Biochemist: The target is a DUF2314 domain-containing protein from Bosea.

Target sequence: MNRAIEQARKTLPDFVALYRAGTGERHAVKVAIPYDRGREHIWMNLTAVEGDVFIGRIANAPVHLDNLNRGDSYRTGSAMVSDWNYMSGGQMHGSYTTRVAIKKLSPTQVRELGLKLAPLP

Starting binder: DEEFEEFKREYRALLEEYPDVPPLSEEEVRLLSKIVRAFRKSDSLSERIFLLEQMAEDFPDSYPEEYAHFTR

Predicted complex (target, then binder):
């Protein structure tokens, strides 16, 4: 998982360039949000990037966080970003941490989710 | 809590099929049940993926059999 986060952070500037160029759709970043026992990584659907500030709406119902809900407006700096993705050609691009999480699934199980992954850049 | 008691029975039955898998604590089983219930109730690809990611983060030593069983 930590190597996936490192790779996502190294490629984050490329993702931002894609977003600003209008490449793809449903752009999202995964944000590491602290709580009392650690950090919960939550996807945020991106609505803007201003400098190094990522702005959007929380895409998931948190498992650990108590004071954050799906649909909430949120903004954070690039230091808190742990992954990114977008959709193009029916495929999910990026999602370095997602690829770690699905390694334990069979190819049949991945297809049954409806997940199609593009090759990593 | 009735769903949690059903989940504990399901989890114990899974352990009987895979005796080499070390058991989780009750607190860990409670967290797993929360994630699995949310996964099973969701019809959203993005939410199901998120919950798989949370399972991998919260249970990094889990076996493929547990994942295969609970993600159906």
């Amino acid at each position: 998982m930590n190597r996936a986060i490192e790779q996502a952070r190294k490629t984050l500037p490329d993702f931002v360039a894609l977003y600003r160029a209008g490449t793809g759709e449903r752009h999202a970043v995964k944000v590491a949000i602290p709580y009392d026992r650690g950090r919960e990584h939550i996807w945020m659907n991106l609505t803007a990037v201003e400098g190094d500030v990522f702005i959007g709406r929380i895409a998931n119902a948190p498992v650990h966080l108590d004071n954050l809900n799906r649909g909430d407006s949120y903004r954070t700096g690039s230091a808190m970003v742990s992954d990114w993705n977008y959709m193009s050609g029916g495929q999910m691009h990026g999602s370095y941490t997602t690829r770690v999480a699905i390694k334990k699934l069979s190819p049949t199980q991945v297809r049954e989710l409806g997940l199609k992954l593009a090759p990593l850049p | 809590d009735e769903e949690f008691e059903e989940f504990k029975r399901e989890y114990r039955a899974l352990l009987e099929e895979y005796p080499d898998v070390p058991p989780l604590s009750e607190e860990e089983v409670r967290l797993l049940s929360k994630i699995v219930r949310a996964f099973r109730k969701s019809d959203s690809l993005s939410e199901r993926i998120f919950l798989l990611e949370q399972m991998a983060e919260d249970f990094p030593d889990s076996y493929p059999e547990e994942y295969a069983h609970f993600t159906r």

Structural biologist: Every structure and binding outcome here is computed, and none is measured.

Biochemist: The first step is F50Q. The binder's Phe50, in helix 3, rests against the target's Ile42 and Asn60. What happens?

Structural biologist: The design is predicted to bind much more weakly, with no reliable placement on the target. Glutamine probably cannot replace the ring's nonpolar contact with Ile42.

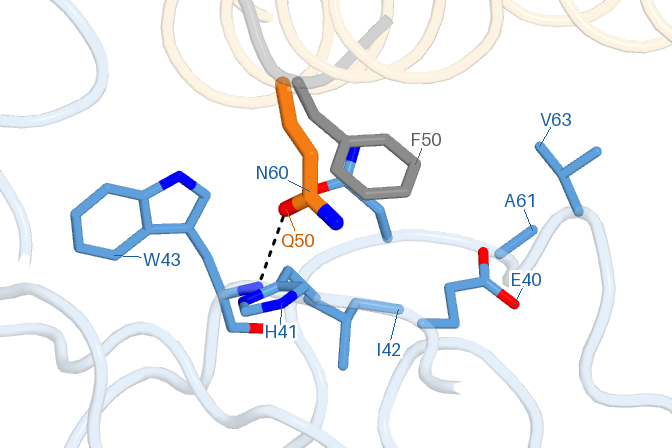
F50Q near the target's Ile42 and Asn60, with the old side chain gray, the new one orange and target residues blue. Throughout, dashed lines are the polar contacts of just the one model drawn; some don't hold up in repeat predictions, and the text doesn't count them.

Biochemist: Back on the starting design, what about I35L+D58Q+S62D? Ile35 touches the target's Val63, Asp58 hydrogen-bonds to its His64, and loop residue Ser62 bonds to its Lys104.

Structural biologist: Predicted binding is weaker. Leu35 and Gln58 find no lasting partners, and Asp62 only grazes the target's Lys103 and Lys104. The lost hydrogen bonds may matter, but the three changes cannot be separated.

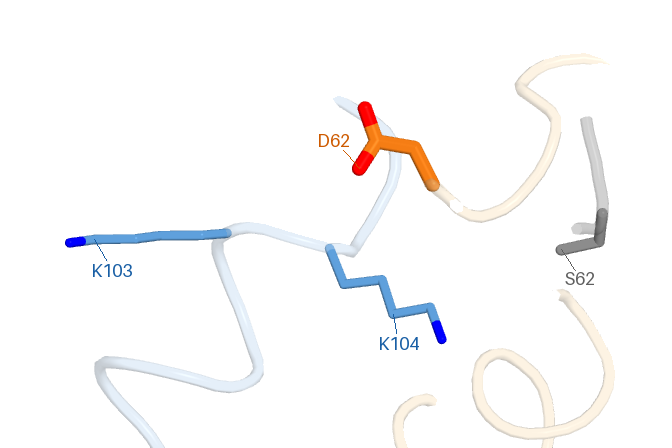
S62D beside the target's Lys103 and Lys104, with the old binder overlaid on the new pose.

Biochemist: Next is E53Q+E57Y, in helix 3. Both glutamates form salt bridges with the target's Lys30. Glu53 also hydrogen-bonds to its Trp43 and Thr98, while Glu57 touches its His41.

Structural biologist: The pair is predicted to bind far more weakly, and no dependable pose emerges. Removing both negative charges likely leaves Lys30 without a partner.

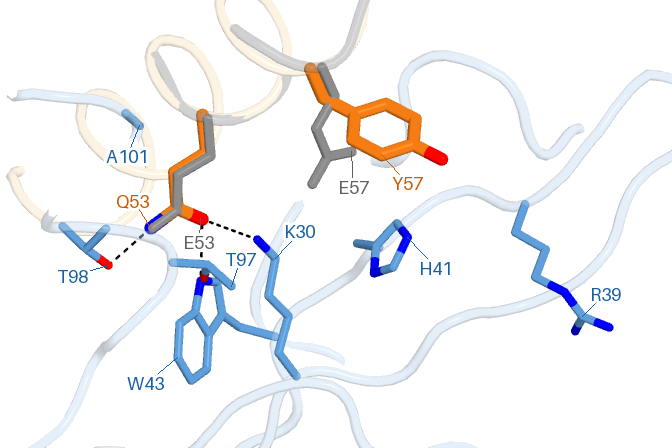
E53Q+E57Y around the target's Lys30, His41, Trp43 and Thr98.

Biochemist: And I35V, trimming the helix 2 residue that meets the target's Val63?

Structural biologist: That is predicted to bind more weakly. Valine still reaches Val63, though the binder's Ser62 loses a hydrogen bond to the target's Lys104. The local contacts offer no clear explanation.

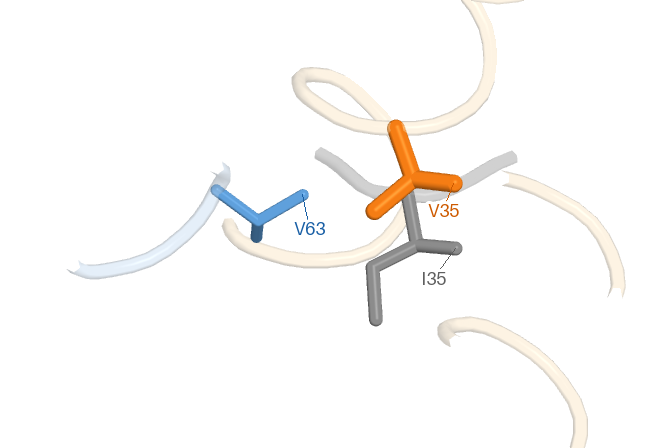
I35V next to the target's Val63.

Biochemist: How about F50Q+D58M+S62P? Those binder residues meet the target's Ile42 and Asn60, its His64, and its Lys104, respectively.

Structural biologist: The prediction is weaker binding, so the starting design stays. The binder shifts, and Gln50 hydrogen-bonds to the target's Asn60 and the backbone of His41 and Trp43. Met58 and Pro62 hold no contacts. Glutamine can evidently find partners here, but these seem not to repay the combined losses.

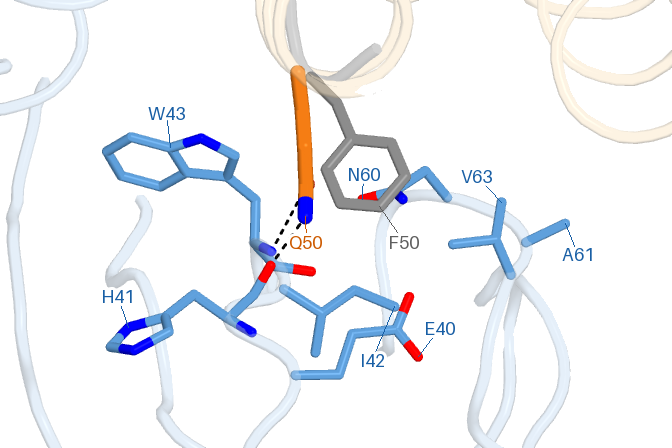
F50Q among the target's His41, Ile42, Trp43 and Asn60.

Biochemist: Then comes A68Q, in helix 4, where alanine only brushes the target's Gln109.

Structural biologist: This is predicted to bind more tightly and becomes the best design so far. Gln68 hydrogen-bonds to the backbone of the target's Lys104, lies against Leu105, Ser106 and Gln109, and bonds to Gln109 through its own backbone. The longer polar side chain probably spans a gap that alanine leaves open.

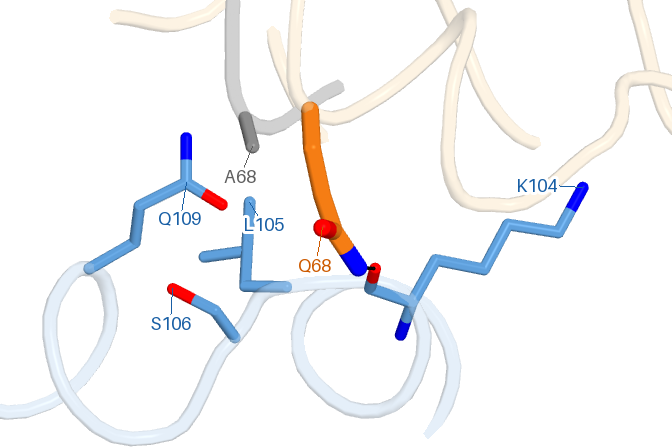
A68Q with the target's Lys104, Leu105, Ser106 and Gln109.

Biochemist: With Gln68 kept, what does Q54R+E57Y+R72K do? Gln54 hydrogen-bonds to the target's Glu40, Glu57 pairs with its Lys30, and terminal Arg72 skims its Gln109.

Structural biologist: It is predicted to bind more weakly. Arg54 gains a salt bridge to Glu40 and touches the target's Val63 and His64, while Lys72 stays marginal. Tyr57 keeps contact with the target's His41 but gives up the Lys30 salt bridge, a plausible cost, though not an isolated one.

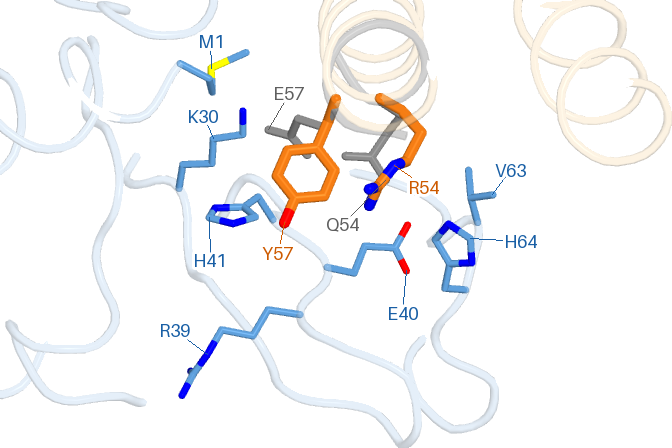
Q54R+E57Y near the target's Lys30, Glu40, His41, Val63 and His64.

Biochemist: What about D58L alone, replacing the helix 3 aspartate that hydrogen-bonds to the target's His64?

Structural biologist: Modelled binding is much weaker. Leu58 has no stable partner, and the binder's Lys34, Glu57 and Pro60 each lose a contact. Glutamine and methionine also fail to engage here, which suggests that His64 suits a short, negatively charged hydrogen-bond acceptor.

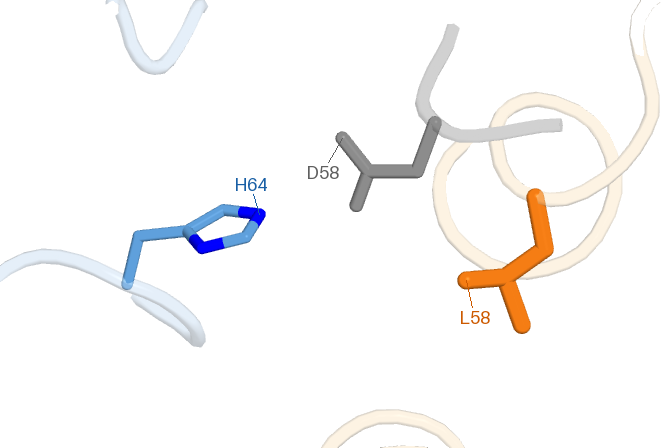
D58L beside the target's His64.

Biochemist: The next step is Y63P+P64D, where the binder's loop enters helix 4. Tyr63 has no persistent target contact, and Pro64 just grazes the target's Lys104.

Structural biologist: Tighter binding is predicted, and both changes join the best design so far. Asp64 lies against Lys104 and forms a salt bridge with it, although the binder's Pro60 and Ser62 each lose a hydrogen bond to that lysine. The charge pairing is a likely benefit. Pro63 stays off the target but might help by stiffening the loop.

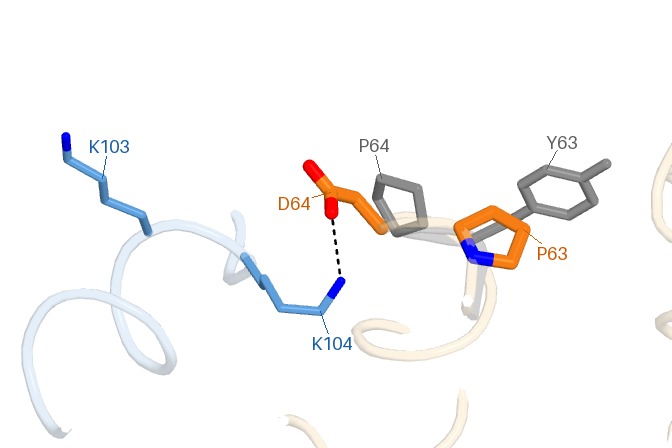
Y63P+P64D near the target's Lys103 and Lys104.

Biochemist: From there, A56M+Y67L? Ala56, in helix 3, sits against the target's Ala101. Tyr67, in helix 4, hydrogen-bonds to that alanine's backbone and covers the target's Lys104 and Leu105.

Structural biologist: Together they are predicted to bind far more weakly. Met56 touches Ala101 and Lys104, while Leu67 retains only Lys104. The binder's Lys34 and Glu47 lose contacts too. Methionine may crowd a spot sized for alanine, but either change could be responsible.

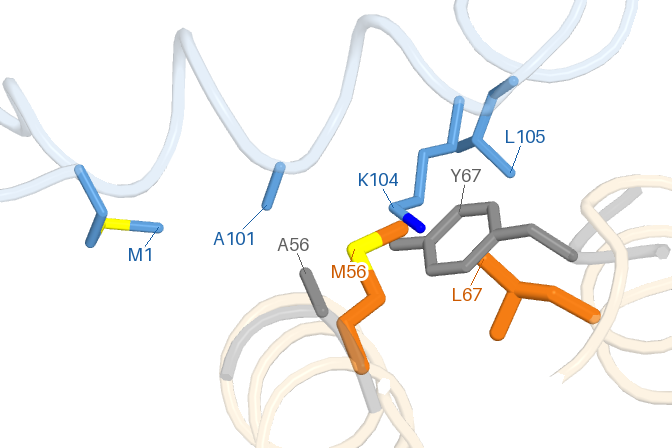
A56M+Y67L facing the target's Ala101, Lys104 and Leu105.

Biochemist: And E53I+T71P? Glu53 engages the target's Lys30, Trp43 and Thr98, and Thr71, in helix 4, hydrogen-bonds to its Gln109 through both side chain and backbone.

Structural biologist: Predicted binding falls sharply, and the binder's position becomes uncertain. Isoleucine offers no charge or side-chain hydrogen bonds, and proline lacks threonine's hydroxyl and can disrupt a helix. Both could contribute.

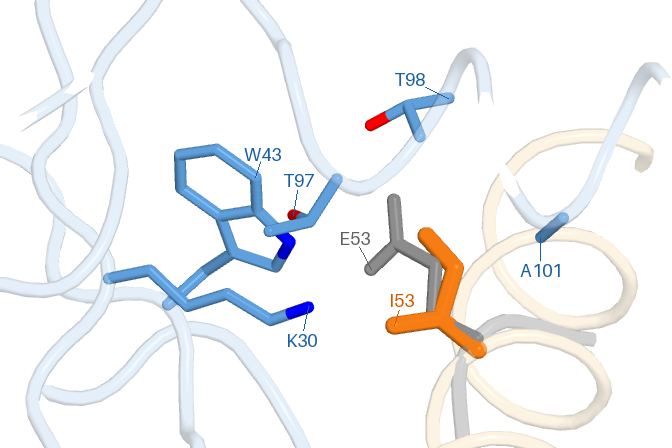
E53I near the target's Lys30, Trp43 and Thr98, with the variant overlaid on the earlier design's pose.

Biochemist: Now L45G+Q54M+Y67F. Leu45, in helix 3, touches the target's Leu113, Gln54 bonds to its Glu40, and Tyr67 meets its Ala101, Lys104 and Leu105.

Structural biologist: This version is predicted to bind more tightly, so all three enter the best design so far. Gly45 makes no lasting contact, Met54 lies across the target's Glu40 and Val63, and Phe67 keeps Lys104 and Leu105 without the bond to Ala101. In helix 2, the binder's Lys34 and Ile35 leave Val63, while its Glu27 reaches the target's Arg37. Methionine's nonpolar reach may help, but no change earns sole credit.

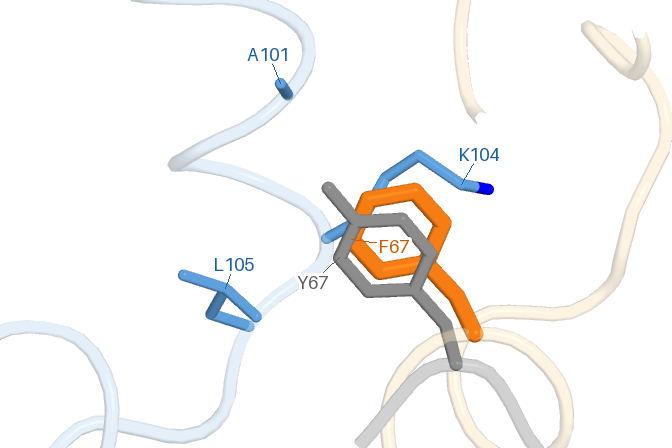
Y67F beside the target's Ala101, Lys104 and Leu105.

Biochemist: On that design, what does E53Y do to the glutamate linking the target's Lys30, Trp43 and Thr98?

Structural biologist: It is predicted to bind much more weakly, without a trustworthy pose. Here the change at 53 stands alone. Considering the glutamine and isoleucine variants too, the site probably needs a carboxylate that both pairs with lysine and accepts hydrogen bonds.

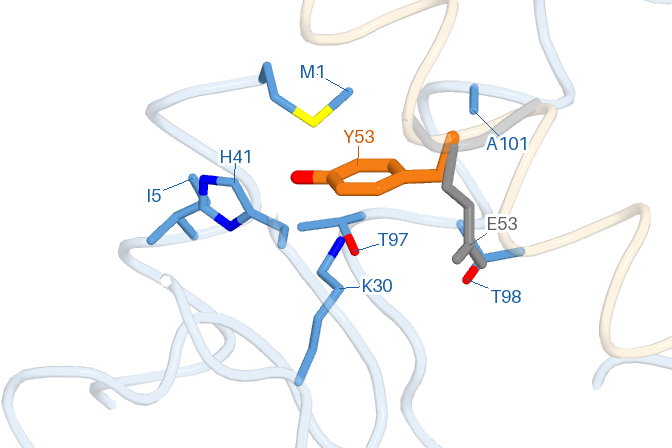
E53Y near the target's Lys30, His41 and Thr98.

Biochemist: What about A38E+F67L+R72D? Ala38, in helix 2, and Arg72 only skim the target's Val63 and Gln109, respectively, while Phe67 covers its Lys104 and Leu105.

Structural biologist: Far weaker binding is predicted, and the binder moves. Glu38 finds no partner, Leu67 keeps just Lys104, and Asp72 brushes the target's Arg39. A charge beside nonpolar Val63 may be unwelcome, but the cause is unresolved.

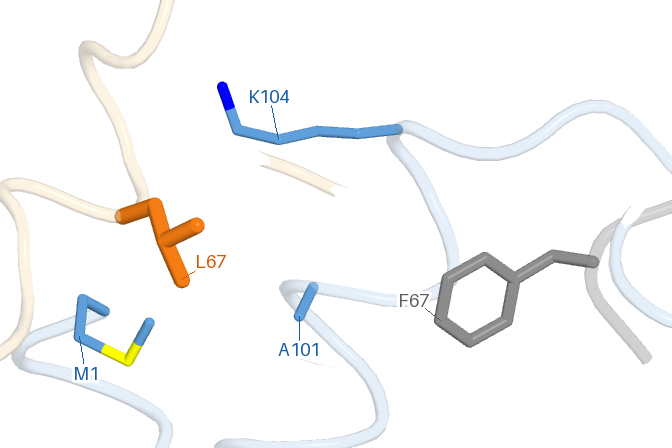
F67L near the target's Ala101 and Lys104, with the old binder overlaid on the new pose.

Biochemist: And L31I, where the helix 2 leucine leans on the target's His64?

Structural biologist: Predicted binding is about the same, and Leu31 stays. Ile31 only lightly touches the target's Arg37 and His64, suggesting that close packing here adds little.

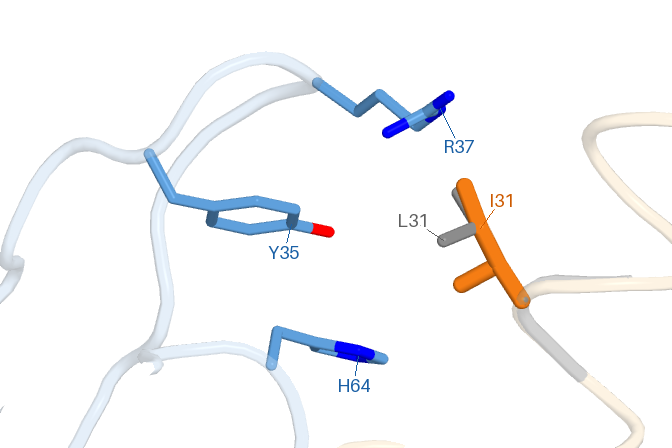
L31I near the target's Tyr35, Arg37 and His64.

Biochemist: How does F67V fare, replacing the ring against the target's Lys104 and Leu105?

Structural biologist: It is predicted to bind about as tightly, and Phe67 is retained. Val67 touches only Lys104, while the binder's Leu52 trades the target's Leu113 for Ala101 and Ile102, perhaps compensating. The ring thus seems dispensable, so its loss alone is unlikely to explain the two Leu67 results.

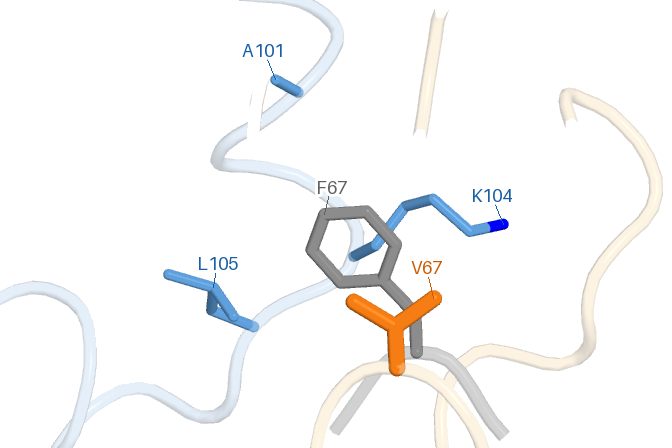
F67V beside the target's Ala101, Lys104 and Leu105.

Biochemist: Which design is best overall?

Structural biologist: The one carrying L45G+Q54M+Y63P+P64D+Y67F+A68Q. It is predicted to bind much more tightly than the start, with a confidently modelled interface.

Final binder: DEEFEEFKREYRALLEEYPDVPPLSEEEVRLLSKIVRAFRKSDSGSERIFLLEMMAEDFPDSPDEEFQHFTR

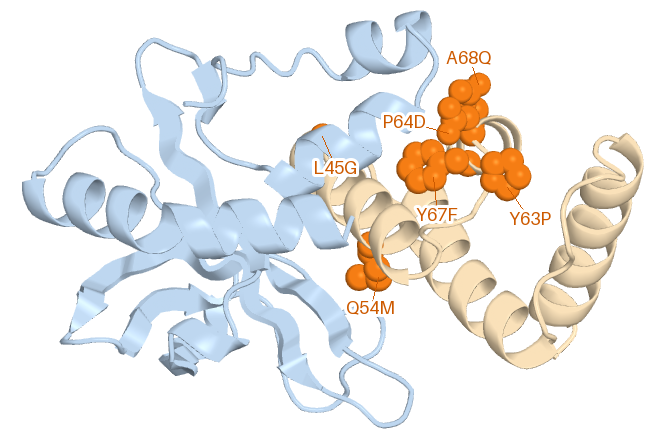
The final complex, with the target pale blue, the binder pale orange and side chains that differ from the start as orange spheres.

Biochemist: So what does this target want from a binder?

Structural biologist: The predictions favor an acidic face on helix 3: Glu53 for the target's Lys30, Trp43 and Thr98, Asp58 for its His64, and probably Glu57 as another Lys30 partner. Nearby, they favor Phe50 against the target's Ile42, and Ile35 over valine. Met54 and a small Ala56 also suit, though that evidence comes from combined changes.

On helix 4, they favor Gln68 reaching the target's Lys104 backbone and Gln109, probably supported by Asp64 pairing with Lys104 and Thr71 bonding to Gln109. Binder position 67 accepts phenylalanine or valine, and 31 accepts leucine or isoleucine. The changes to avoid are those that remove the charge at 53 or 58, or replace the ring at 50 with a polar side chain.